# Substitutions in a minibinder against a Pedobacter response regulator

The binder covered a mostly helical surface of a Pedobacter response regulator, where a hydrophobic patch lay alongside charged side chains. All structures here were modeled, so every effect on binding is a prediction rather than a measurement.

Target sequence: MFLYYIPRTFRKSLPSALTMKHKILIVDDDDIALFLHSTLLIDCGAIYEPETFNSASAAISYLEEPVSRDNQYLIFLDINMPEMNGWGFLEKLKGHPLQNNIQVVMVTSSTESSEKKKALDIRLVKDFLIKPLKEQDLYDLQAVQNIDSFFNKGDNLA

Starting binder, 93 residues: MLEETIELVPEIEALIEELLRIALDDPEVKRFVRERARELGRLTRLTEQIQARVAATGEMSARDRRELREYHRRLRKLKAEVEEAIAEARAAQ

The patch comprised target Ile32, Phe35 and Leu36, while target Asp43, Lys134 and Glu135 formed salt bridges with the binder. Each design made three binder substitutions in the current lead, initially the starting sequence, and was compared with it.

## Design 1

Lys30→Met, Arg38→His and Arg42→Asn replaced residues that respectively lay against target Phe35, paired with Asp43 and grazed Glu135. The predicted consequence was much worse binding. No reliable pose emerged; losing three positive charges near an acidic surface may have contributed.

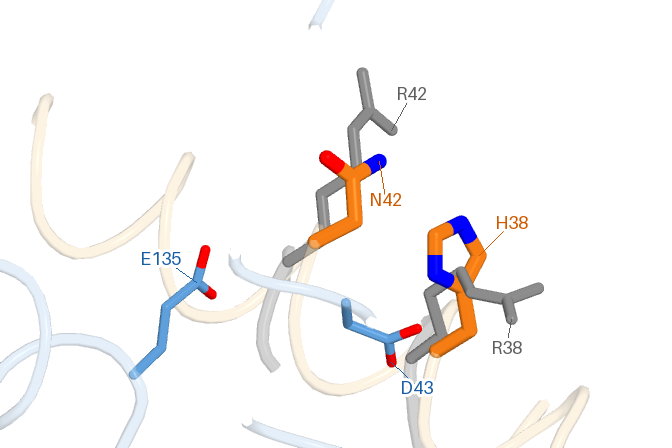
Arg38→His and Arg42→Asn near target Asp43 and Glu135, with old side chains gray, new ones orange and target residues blue. Dashes in these pictures mark polar contacts in a single prediction; a bond that most other predictions lack is treated as absent in the text.

## Design 2

Glu17→Trp and Leu20→Val altered the binder's light and close contacts, respectively, with the hydrophobic patch, and Arg45→Lys changed the partner of target Glu135 and Tyr139. Once these were made, the modeled interaction was severely undermined. The binder's placement was uncertain, but valine may have been too short or tryptophan too bulky.

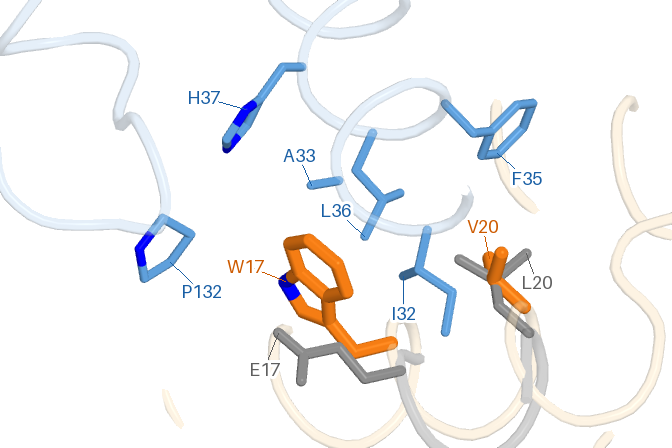
Glu17→Trp and Leu20→Val beside target Ile32, Phe35 and Leu36.

## Design 3

Lys30→Trp and Arg34→Phe replaced two neighbors of target Phe35, the latter also touching Thr39, while Arg45→Ser shortened the partner of target Glu135 and Tyr139. On this prediction, binding would be far weaker. No dependable complex was found. Possibly the rigid rings fitted less well than flexible chains, or serine lacked reach.

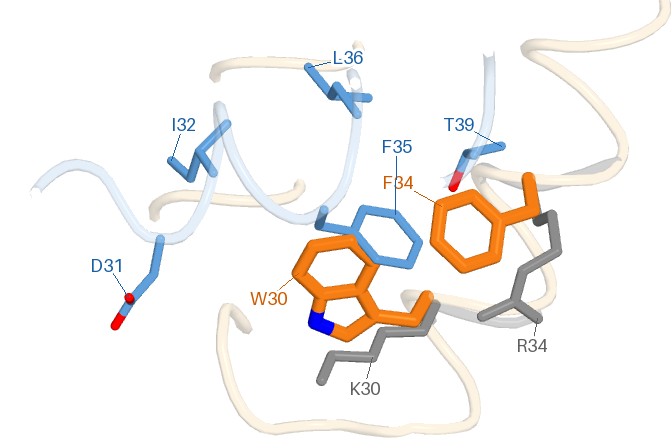
Arg34→Phe and Lys30→Trp, overlaid on the lead's pose, near target Phe35 and Thr39.

## Design 4

Glu17→His, Arg34→Tyr and Arg38→Met changed residues that respectively brushed target Ile32 and Leu36, rested on Phe35 and Thr39, and paired with Asp43. The computed result was a steep decline in binding. New contacts could not be assigned, though uncharged methionine cannot form a salt bridge, which was one plausible cost.

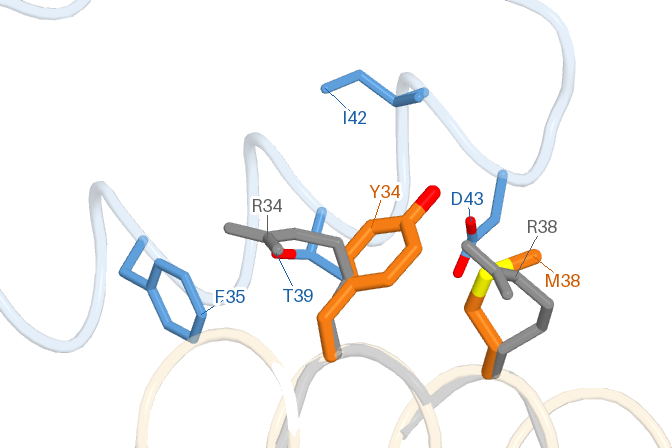
Arg34→Tyr and Arg38→Met, superimposed on the lead's pose, near target Phe35, Thr39 and Asp43.

## Design 5

Leu24→Phe enlarged a loop residue touching target Asp31 and Phe35. Leu46→Arg and Glu83→Gln changed positions in helices 2 and 3 that had no lasting target contact. With these in place, the predicted interaction was strengthened, and this design became the current lead.

Binder Phe24 kept both contacts and added target Ile32, binder Arg46 grazed target Ala158, and binder Gln83 stayed uninvolved. Fuller coverage of the hydrophobic patch by the ring seemed the likeliest explanation, although no substitution was tested alone.

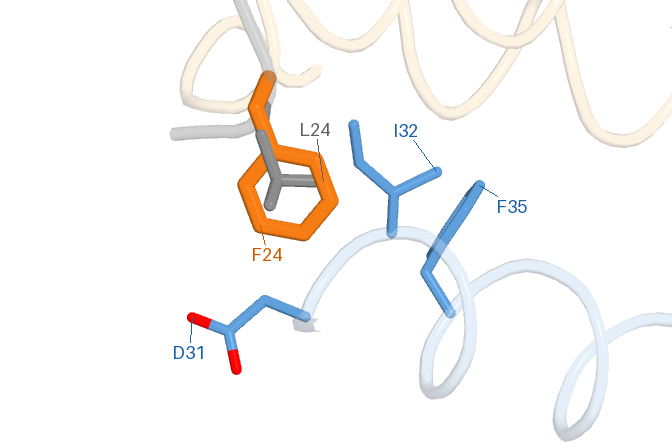
Leu24→Phe with target Asp31, Ile32 and Phe35.

## Design 6

Glu13→Ala, Val33→Ala and Gly41→Asp replaced, in order, the salt-bridge partner of target Lys134, a neighbor of target Phe35 and a residue skimming target Glu135. The prediction was that binding would weaken.

Binder Ala13 only brushed target Pro132, binder Ala33 lost steady contact, and binder Asp41 grazed target Leu40 and Glu135. A new salt bridge from binder Arg21 to target Asp30 apparently did not offset the losses.

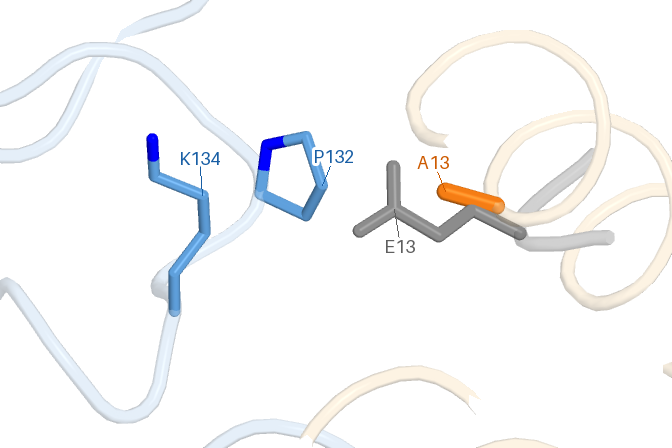
Glu13→Ala near target Pro132 and Lys134.

## Design 7

Arg21→Ala, Arg38→His and Gln49→Ile changed residues that respectively leaned on target Ile32, paired with Asp43 and brushed Gln136. Their predicted effect was poorer binding.

Binder His38 still touched target Asp43 but made no salt bridge, binder Ala21 scarcely reached target Ile32, and binder Ile49 had no stable partner. Shorter, largely neutral side chains probably sacrificed both packing and charge pairing.

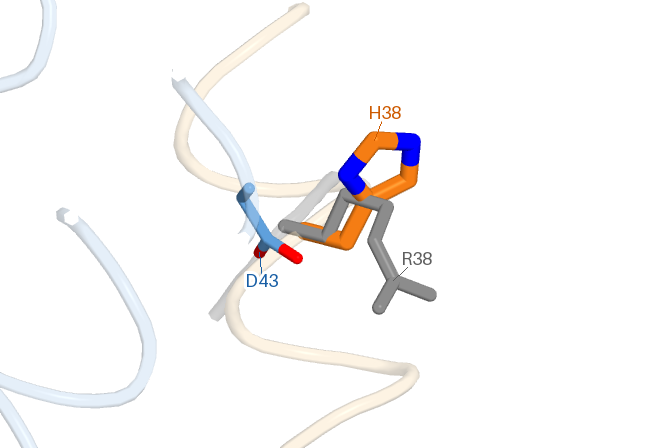
Arg38→His beside target Asp43.

## Design 8

Arg21→Ser shortened a neighbor of target Ile32, Arg42→Asn replaced a residue with a backbone hydrogen bond to target Glu135, and Glu48→Asp trimmed one grazing target Lys134 and Gln136. After these substitutions, the modeled interaction was greatly weakened. No pose could be trusted, so lost reach remained only a possible cause.

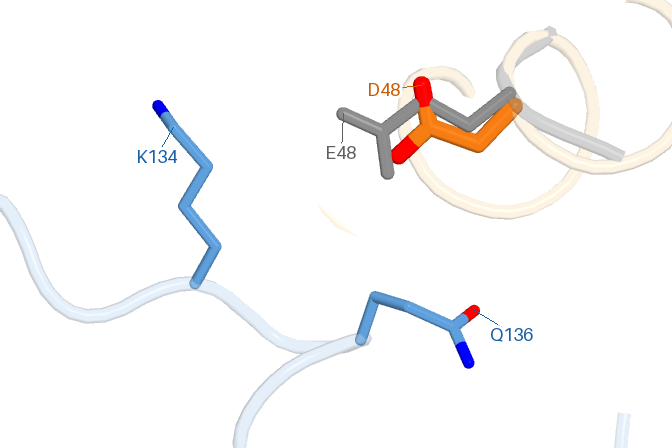
Glu48→Asp, placed on the lead's pose, near target Lys134 and Gln136.

## Design 9

Glu13→Asp shortened the partner of target Lys134, while Leu20→Glu and Phe24→Asn replaced two residues covering target Ile32 and Phe35. On this prediction, binding would be much weaker. The binder had no well-defined placement, plausibly because burying charged or polar groups against a hydrophobic patch strips them of water without compensation.

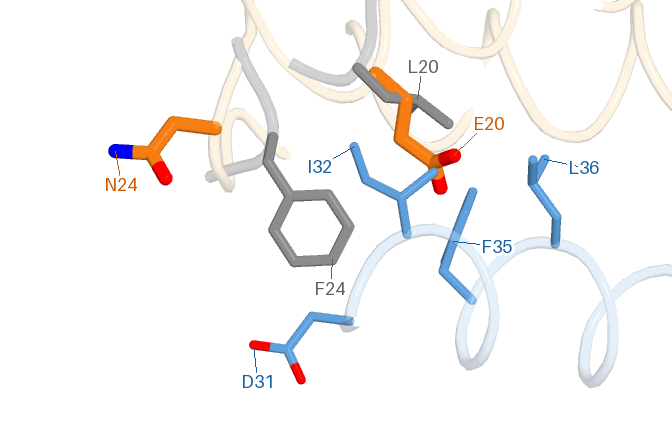
Leu20→Glu and Phe24→Asn, overlaid on the lead's pose, with target Asp31, Ile32, Phe35 and Leu36.

## Design 10

Arg21→Val, Arg34→Leu and Glu48→Tyr replaced residues that respectively touched target Ile32, lay across Phe35 and Thr39, and skimmed Lys134 and Gln136. The consequence was a sharp fall in predicted binding. Without a reliable complex, contacts could not explain it.

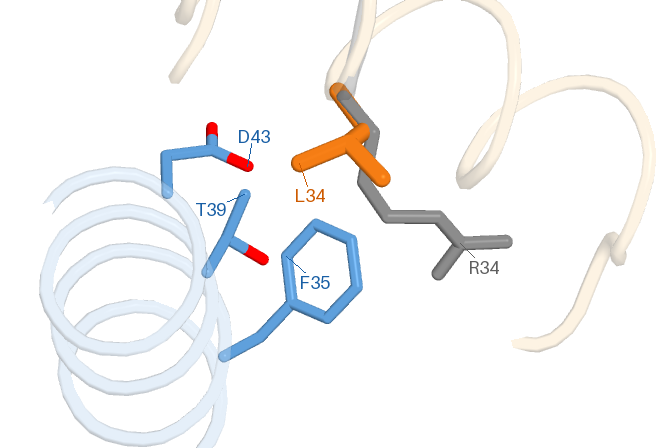
Arg34→Leu, superimposed on the lead's pose, near target Phe35, Thr39 and Asp43.

## Design 11

Glu13→Tyr and Arg38→Tyr replaced the partners of target Lys134 and Asp43, and Val33→Arg changed a small residue against target Phe35. Once they were introduced, the computed interaction was badly undermined. The pose was unresolved; two lost charge pairs and a bulky charge at the patch could each have contributed.

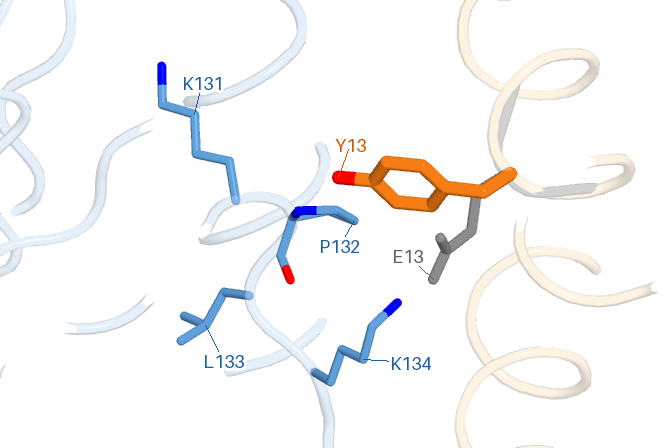
Glu13→Tyr, placed on the lead's pose, near target Pro132 and Lys134.

## Design 12

Glu13→Asp, Arg38→Phe and Arg45→Lys altered the residues salt-bridged to target Lys134, Asp43 and Glu135, respectively. According to the prediction, binding would be far weaker. No credible pose was obtained. Two substitutions preserved charge, so their shorter reach, the loss of binder Arg38, or both may have mattered.

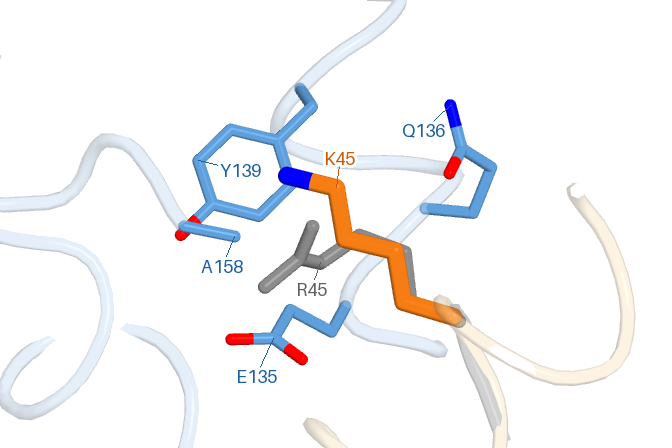
Arg45→Lys, overlaid on the lead's pose, near target Glu135, Gln136 and Tyr139.

## Design 13

Glu13→Gln neutralized the partner of target Lys134, while Ala37→Val and Thr44→Glu changed helix 2 residues without persistent target contacts. The predicted consequence was improved binding, making this the current lead.

Binder Gln13 rested on target Pro132, binder Val37 brushed target Leu36 and Thr39, and binder Glu44 lay against target Lys134. The new acid may have compensated for the one removed from helix 1, though the individual contributions were not separated.

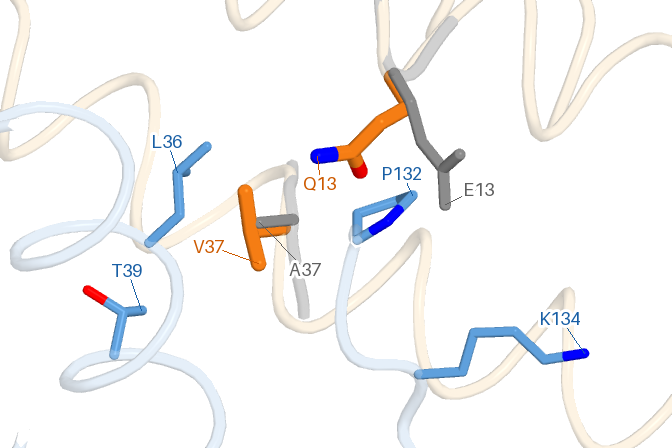
Glu13→Gln and Ala37→Val with target Leu36, Thr39, Pro132 and Lys134.

## Design 14

Lys30→Phe changed a neighbor of target Phe35, Gly41→Ala a residue grazing target Glu135, and Val54→Ala one outside the interface. With these made, the modeled interaction was severely weakened.

Binder Phe30 still touched target Phe35, and binder Ala41 and Val37 pressed against target Glu135 and Thr39, respectively. However, binder Phe24 lost its contact with target Phe35. The new ring may have competed with it, or the methyl added at binder position 41 may have shifted the helix.

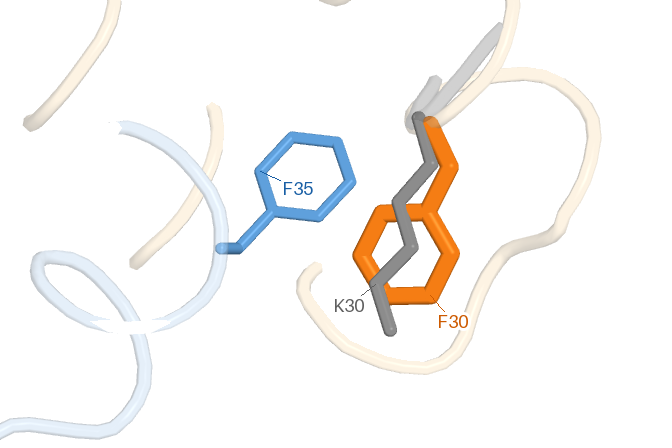
Lys30→Phe beside target Phe35.

## Design 15

Val54→Ala in helix 2, with Ala62→Pro and Leu78→Ile in helix 3, changed residues lacking regular target contact. On this prediction, binding would be about the same, and the current lead was kept.

None of the new residues engaged the target, although binder Arg45 gained contact with target Gln136. The tolerance of Val54→Ala here suggested that the other two substitutions drove the decline in design 14.

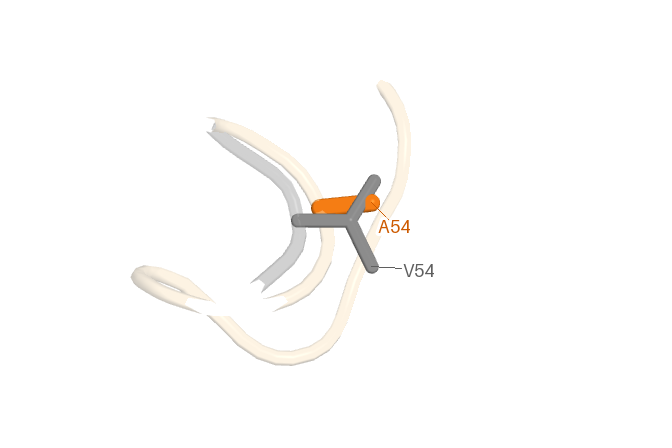
Val54→Ala, with no target residue near enough to draw.

## What the predictions favored

Design 13 was the best overall, with a confidently modeled interface and far better predicted binding than the start. It carried Leu24→Phe, Leu46→Arg and Glu83→Gln from design 5, plus Glu13→Gln, Ala37→Val and Thr44→Glu.

Final binder: MLEETIELVPEIQALIEELLRIAFDDPEVKRFVRERVRELGRLERRTEQIQARVAATGEMSARDRRELREYHRRLRKLKAEVQEAIAEARAAQ

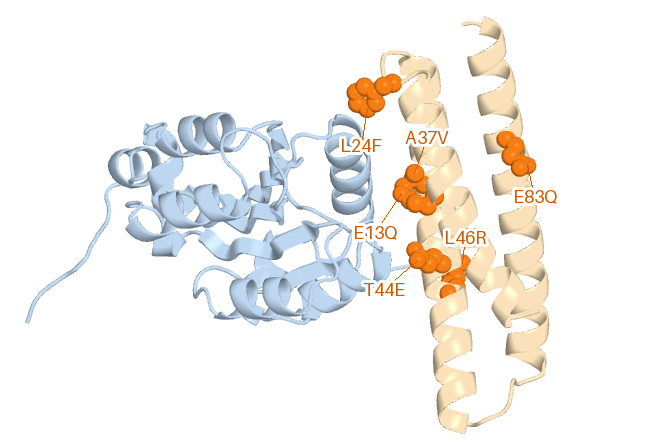
The final complex, with the target pale blue, the binder pale orange and side chains differing from the start as orange spheres.

Over the target's Ile32, Phe35 and Leu36 patch, the predictions favored hydrophobic binder residues Leu20, Phe24 and Val33, bordered by the long, flexible chains of binder Arg21, Lys30 and Arg34.

Elsewhere they favored complementary charge: binder Arg38 paired with target Asp43, and binder Arg42 and Arg45 met target Glu135. Target Lys134 lay against binder Glu44 and formed a salt bridge with binder Glu48, a setting in which binder position 13 could be a neutral glutamine.

The predictions disfavored designs with polar residues at binder positions 20 and 24, aromatic rings at 30 or 34, a side chain added at 41, or shortened interface arginines. Because substitutions always came in groups, these cautions applied more firmly to the combinations than to any single residue.